The target is the secondary thiamine-phosphate synthase enzyme from an Acidobacteriota bacterium.

Target sequence: MRTKLETLSLKTEEKQQLINITSRVKEFVNSSGMKNGFIGLFSQHTTAALLISEFQNALLDDVRSFLGRIVEDELPYKHNSPEFSDCDRRNAVSHLRSLLFNNSVMLPVCAGELVLGQFQSVILAEMDGPRERKLTVQFVGE

Starting minibinder sequence: GEDEDEDEDEDEGAGGGYISMQRFFNRAMRMYDRVEAAINAGNPAQAQADFQRFEQFMARHGNQNQNQKAFAAFLLDHLRRQMAQ

Computed backbone of the complex, before any changes:
Amino acid sequence: MRTKLETLSLKTEEKQQLINITSRVKEFVNSSGMKNGFIGLFSQHTTAALLISEFQNALLDDVRSFLGRIVEDELPYKHNSPEFSDCDRRNAVSHLRSLLFNNSVMLPVCAGELVLGQFQSVILAEMDGPRERKLTVQFVGE
Amino acid sequence: GEDEDEDEDEDEGAGGGYISMQRFFNRAMRMYDRVEAAINAGNPAQAQADFQRFEQFMARHGNQNQNQKAFAAFLLDHLRRQMAQ
């Protein structure tokens, strides 16, 4: 039983950005020499999240519209108020939108390949960019 | 007695609350390594005790989705094979 751990770093370019990181994850799996096991992807950020979804422009536009409807930009959020929070970023919306996704995912590796459905991509959801983001990628297997 | 058996919302077993997936991954590997160390030291009684703790941990925390269940089975089966040698 072997384990390998790396930090996957990327620089986001927009305030809200959905980034296909599937190729980066596949490169980690390939470089590990791993045949069978599991990977974990872990976001260390409360405003950058993870999801498994189709990566398609119309769907991504619908996701952005959905997030805007569920979490409105112009409400008096307590986290934005210095009376209730020491955070200077005024980013309650970013935190709330991130809660709709995952902070981690676990995926199988079989016969040296990451197991994903035909239309599944590993996506990083940046909700408070642009920023440098770091993900922990950990493999356990043989 | 357990007067508030609404706690049989069974998801709240003593000390069995939610843990993050990263903590689950790391604790699973620590417990796996402990069993393996006992096997390698030639201490089958300690290996069996540590394995039972690992089984209980996986029953409590390794069941949130099909990938976690598969991961738990993968590690437990690996140890069972080593202990049977």

All structures here are modelled, and the binding effects are predicted from them rather than measured.

## Design 1: Q22D, M29G, N67D, A70E

Predicted binding strength for the Q22D/M29G/N67D/A70E variant is far lower than for the starting design, which remains the baseline. In the baseline's helix 1, Q22 lies against target F42 and hydrogen-bonds to target Q44, while M29 touches target V140. In helix 3, N67 hydrogen-bonds to the backbone of target M106, and A70 meets target F38. The variant cannot be placed reliably. Burying new negative charges is probably costly, and glycine may loosen helix 1.

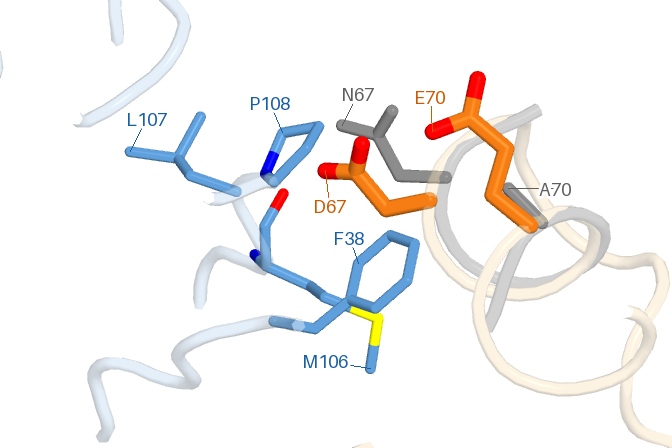
N67D and A70E laid onto the baseline pose near target F38, M106 and P108, with old side chains gray, new ones orange and target residues blue. Throughout, dashed lines are the polar contacts of just the one model drawn; the text counts only contacts that most of the models share.

## Design 2: M21L, A70L

The M21L/A70L variant, set against the baseline, is predicted to be a roughly equivalent binder and is not kept. Binder L21 retains methionine's contacts with the target strand S104–M106 but loses target F42, and binder F25 loses target I39. Binder L70 meets target F38 as alanine does. Both positions appear to tolerate leucine, which keeps them nonpolar.

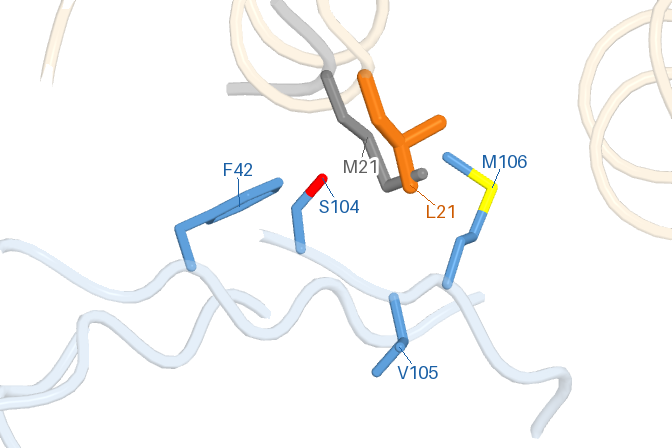
M21L beside target F42, S104, V105 and M106.

## Design 3: F25H, N26E, F74L

As a variant of the baseline, F25H/N26E/F74L is a far weaker predicted binder. In the baseline, F25 covers target I39, G40, F42, M106, Q138 and V140, and N26 hydrogen-bonds to target Q138. Binder F74 covers target M1, G37, F38 and G141. No dependable binding geometry emerges for the variant. Target glycines can leave room for a flat ring to approach the backbone, and polar histidine or branched leucine may fill such spaces poorly.

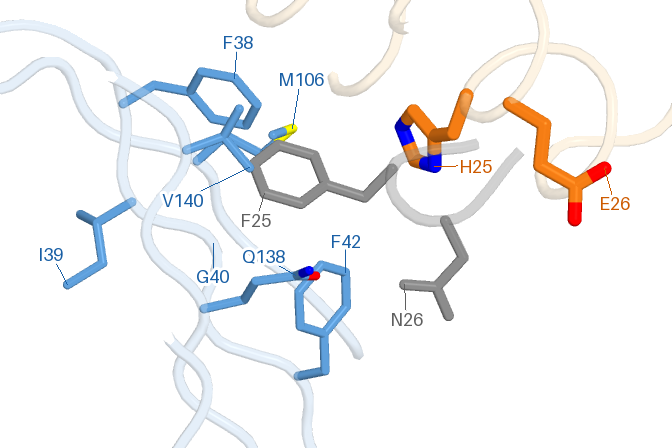
F25H and N26E with target G40, F42, M106, Q138 and V140.

## Design 4: G13A, Q22M, F25W, H78Y

The G13A/Q22M/F25W/H78Y variant is expected to show stronger binding than the baseline, and replaces it. Binder W25 keeps all of phenylalanine's partners, reaches target F38 and hydrogen-bonds to target Q138, which binder N26 no longer does. Binder Y78 trades histidine's hydrogen bond with target E142 for one with the backbone of target M1.

Binder M22 stays on target F42 without the bond to Q44, and binder loop position 13 makes no lasting contact. Binder F71 and L75 lose their packing against target V140 and M1, respectively. Tryptophan's larger ring and hydrogen-bond donor plausibly help, though no mutation is isolated here.

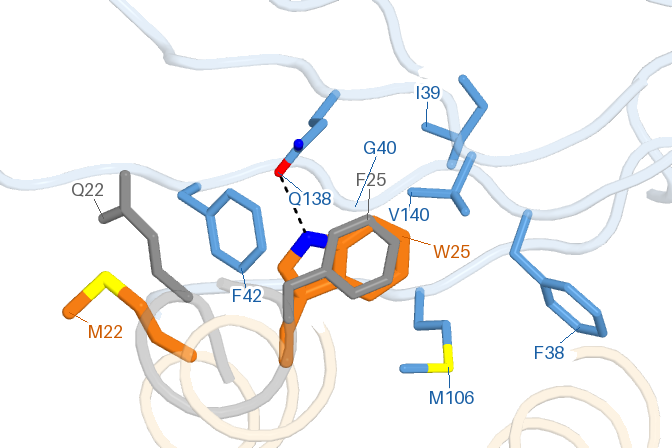
F25W and Q22M with target F38, F42, M106, Q138 and V140.

## Design 5: M22G, F74Y, L75Q

In this binder, M22G/F74Y/L75Q sharply reduces predicted binding. The variant's placement is uncertain, so only the old contacts offer clues. Glycine removes the side chain resting on target F42 and may destabilize helix 1. Tyrosine adds a hydroxyl where binder F74 fits against target N36–F38 and G141. Glutamine puts a polar group where binder L75 grazes the nonpolar target residues M1 and V140.

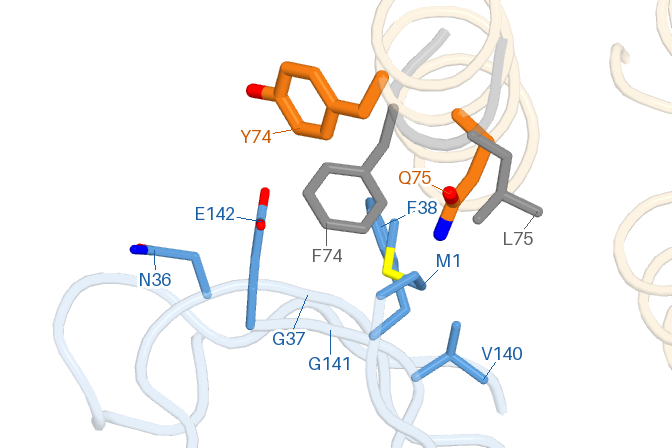
F74Y and L75Q laid onto the baseline pose near target M1, N36–F38 and V140–E142.

## Design 6: N67A, A70V, R81F

Computed binding strength for the N67A/A70V/R81F variant seems far lower than for the baseline. There is no trustworthy model of its interface, but alanine cannot make the side-chain hydrogen bond from binder N67 to the backbone of target M106. Valine, beside target F38, is also a poorer helix former than alanine. Binder R81 only brushes target E142 in the baseline, making it a less obvious cause.

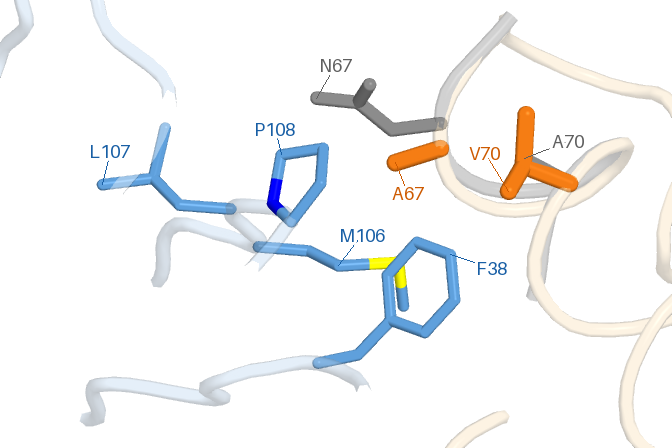
N67A and A70V laid onto the baseline pose near target F38 and M106–P108.

## Design 7: F24L, F74Y

The F24L/F74Y variant, set against the baseline, is modelled as a weaker binder. Binder F24 rests on target M106, whereas the smaller leucine finds no consistent partner. Binder N67 also stops packing against that methionine. Binder Y74 keeps most of the ring's contacts and hydrogen-bonds to the backbone of target N36. That bond may not repay the desolvation of the hydroxyl or the thinner packing around target M106.

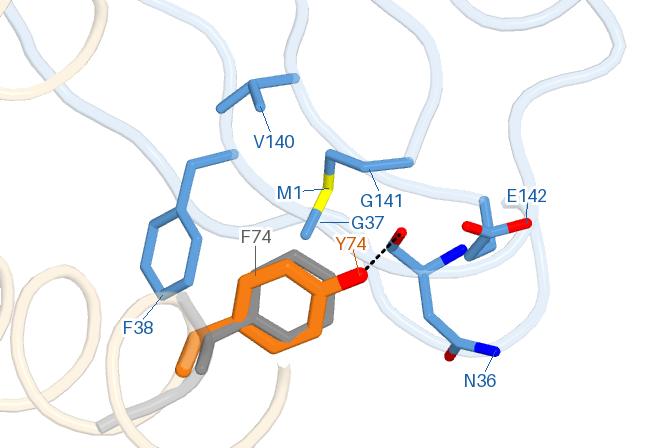
F74Y with target M1, N36, G37, F38 and G141.

## Design 8: M21L, Y32E

As a variant of the baseline, M21L/Y32E is a stronger predicted binder, and both mutations are carried forward. Binder L21 keeps the contacts with target S104–M106. Binder E32 scarcely reaches target M1, where tyrosine packs, but binder E36 now hydrogen-bonds to that residue's backbone and binder L75 packs against it again. Binder N67 loses its packing with target M106. Since M21L is part of neutral design 2, removing the bulky tyrosine may be what helps, although the backgrounds differ.

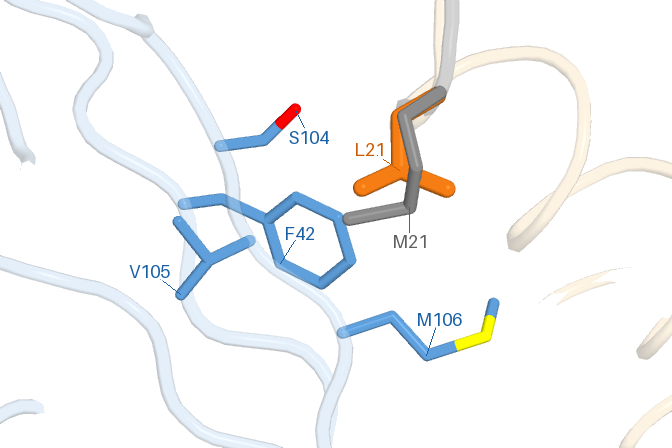
M21L with target F42 and S104–M106.

## Design 9: E32K, F74T

The E32K/F74T variant is expected to bind much more weakly than the baseline. Its position on the target is unresolved. Binder F74 spans target M1, N36–F38, G141 and E142, a patch that small, polar threonine is unlikely to cover. E32K reverses a charge at the rim near target M1 and may add to the loss.

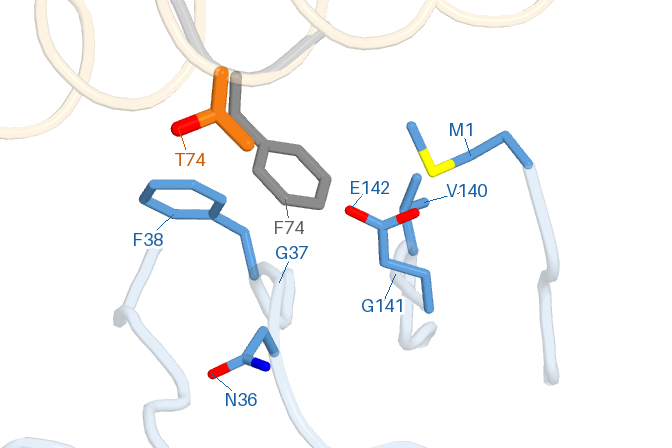
F74T laid onto the baseline pose near target M1, N36–F38 and V140–E142.

## Design 10: M22Q, W25F, G62A

In this binder, M22Q/W25F/G62A greatly reduces modelled binding. Restoring binder F25 gives up the contact with target F38 and the hydrogen bond to target Q138. Binder Q22 still meets target F42, and binder loop position 62 has no stable contact before or after. Losing tryptophan is therefore the likeliest cause.

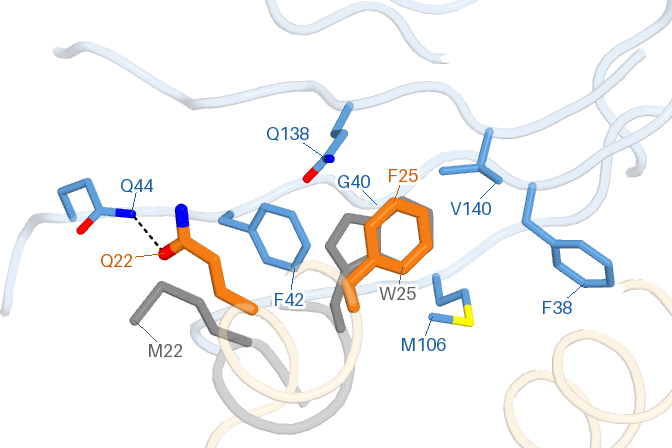
W25F and M22Q with target F38, F42, Q44 and Q138.

## Design 11: M22I, E32D, A70W

Predicted binding strength for the M22I/E32D/A70W variant is lower than for the baseline. The contacts do not explain this: binder I22 keeps target F42, binder D32 still skims target M1, and binder W70 adds target P108 to F38. Branched isoleucine and aspartate may suit helix 1 less well, or tryptophan may be too bulky here.

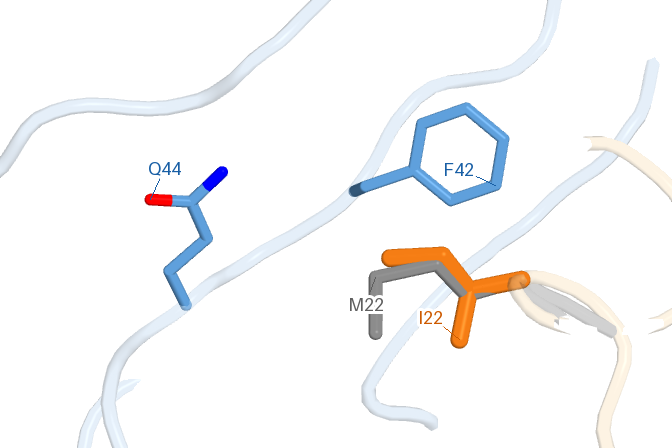
M22I beside target F42 and Q44.

## Design 12: F71L, Y78Q

The F71L/Y78Q variant, set against the baseline, is computed to be a far weaker binder. Binder L71 still touches target F38 and M106, presumably over less area than the ring. Binder Q78 hydrogen-bonds to target E142 but gives up tyrosine's packing and backbone bond at target M1. The salt bridge from binder R81 to target E142 disappears, as do the contacts of binder F24 with target M106 and binder F74 with target N36. Closer packing of binder E32 against target M1 apparently does not compensate.

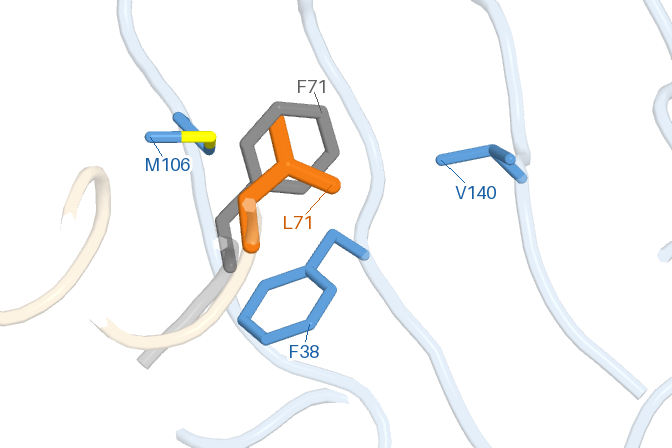
F71L with target F38, M106 and V140.

## Design 13: M29L, N65S, A70M

As a variant of the baseline, M29L/N65S/A70M is predicted to be a stronger binder, and it becomes the new baseline. The partners are unchanged, so the cause is unclear: binder L29 meets target V140, binder M70 meets target F38, and binder loop position 65 has no persistent contact. Leucine may fit the valine more snugly, and flexible methionine may cover more of the aromatic ring than alanine.

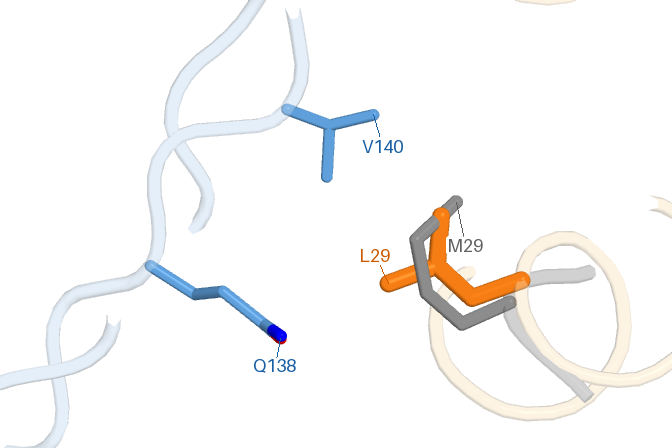
M29L beside target Q138 and V140.

## Design 14: F24Q, E32R, N67S

The F24Q/E32R/N67S variant is expected to show far weaker binding than the baseline. It yields no reliable complex. Target M106 normally receives packing from binder F24 and a backbone hydrogen bond from binder N67. Polar glutamine and shorter serine could undermine both, while arginine reverses the charge near target M1.

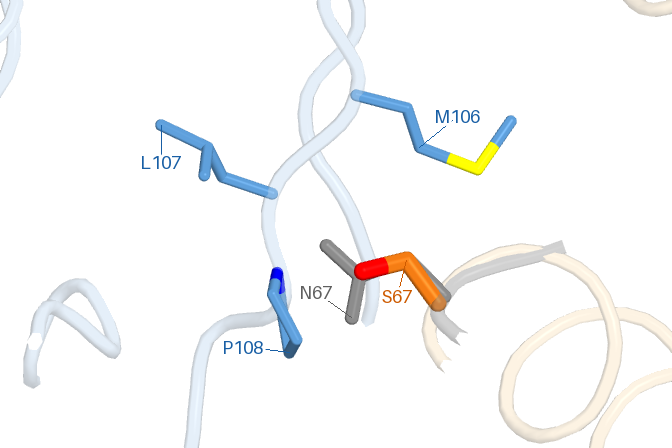
N67S laid onto the baseline pose near target M106, L107 and P108.

## Design 15: W25F, M70A, Y78D

In this binder, W25F/M70A/Y78D reduces predicted binding by a wide margin. Binder F25 again lacks the target F38 contact and Q138 hydrogen bond, while binder A70 still touches target F38. Binder D78 loses the backbone bond to target M1 and puts a negative charge near target E142, where repulsion is likely. Binder R81 loses its salt bridge to that glutamate, and binder F74 slips off target N36.

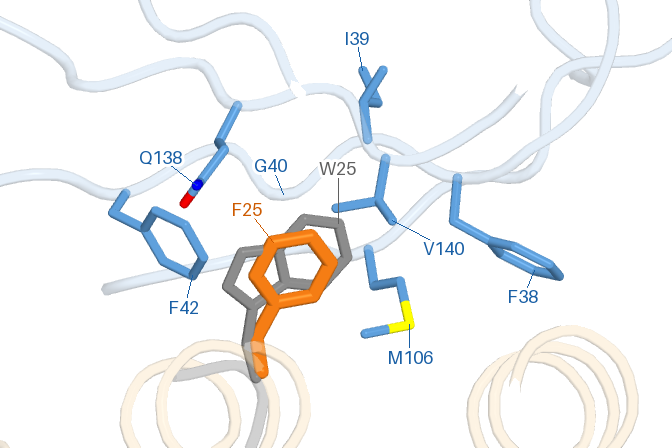
W25F with target F38–G40, F42, M106, Q138 and V140.

## Design 16: A13G, M22Q, M70L

Modelled binding strength for the A13G/M22Q/M70L variant seems about level with the baseline, which is retained. Binder position 13 still has no regular partner, while binder Q22 and L70 keep target F42 and F38, respectively. The tolerance of M22Q here supports W25F as the main liability in design 10.

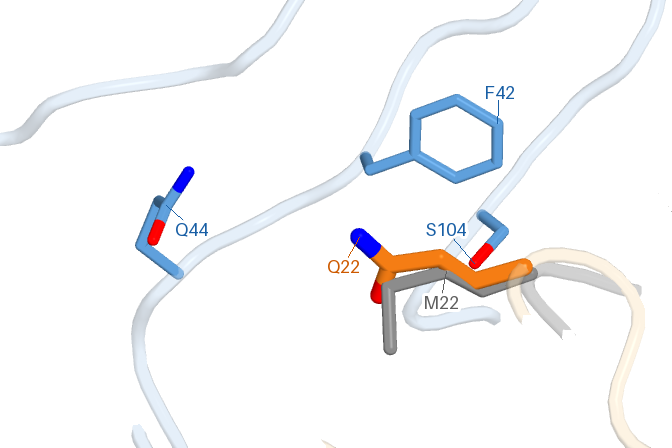
M22Q beside target F42, Q44 and S104.

## Design 17: L21F, F24T, E32V

The L21F/F24T/E32V variant, set against the baseline, is a much weaker predicted binder. Binder F21 gains target F42 but loses V105, binder T24 no longer holds target M106, and binder V32 remains marginal at target M1. Poorer packing along the target's S104–M106 strand is a plausible cause, echoing design 7.

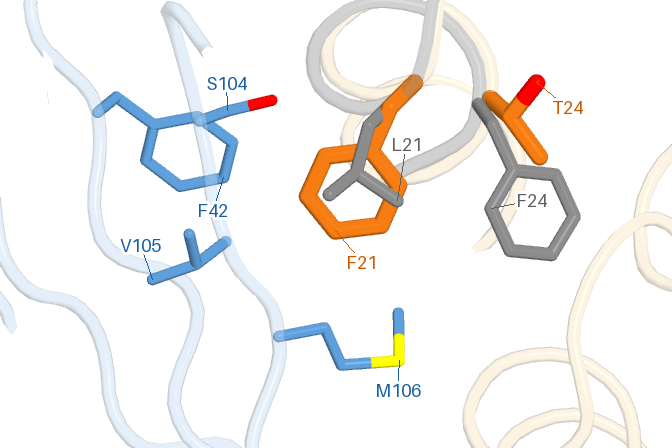
L21F and F24T with target F42, S104, V105 and M106.

## The resulting binder

Design 13 is the best overall, with far stronger predicted binding than the start and a confidently modelled interface. It carries G13A, M21L, Q22M, F25W, M29L, Y32E, N65S, A70M and H78Y.

Final sequence: GEDEDEDEDEDEAAGGGYISLMRFWNRALRMEDRVEAAINAGNPAQAQADFQRFEQFMARHGNQSQNQKMFAAFLLDYLRRQMAQ

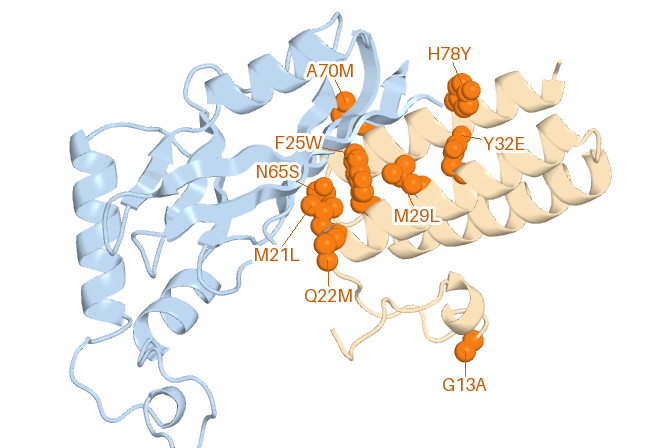
The final complex, with the target pale blue, the binder pale orange and side chains that differ from the start as orange spheres.

The predictions favor an aromatic face on binder helices 1 and 3, laid across the target's strands. Because mutations come in groups, preferences at single positions are inferences. Binder position 25 does best with tryptophan, which covers the patch around target G40 and bonds to target Q138. Phenylalanine is favored at binder positions 24 and 71, against target M106, and at 74, over target G37 and G141.

Around these rings, the predictions favor leucine at binder positions 21 and 29, methionine or glutamine at 22, and methionine or leucine at 70. The favored polar anchors are binder N67 at the backbone of target M106, binder E36 and Y78 at the backbone of target M1, and binder R81 at target E142. Glutamate appears to suit binder position 32 despite making little contact.

The predictions disfavor designs that shrink the binder's core aromatics, add a hydroxyl at 74, replace N67 or put glycine into helix 1. They also disfavor designs with a positive charge at binder position 32 or an acidic side chain beside target F38 or E142.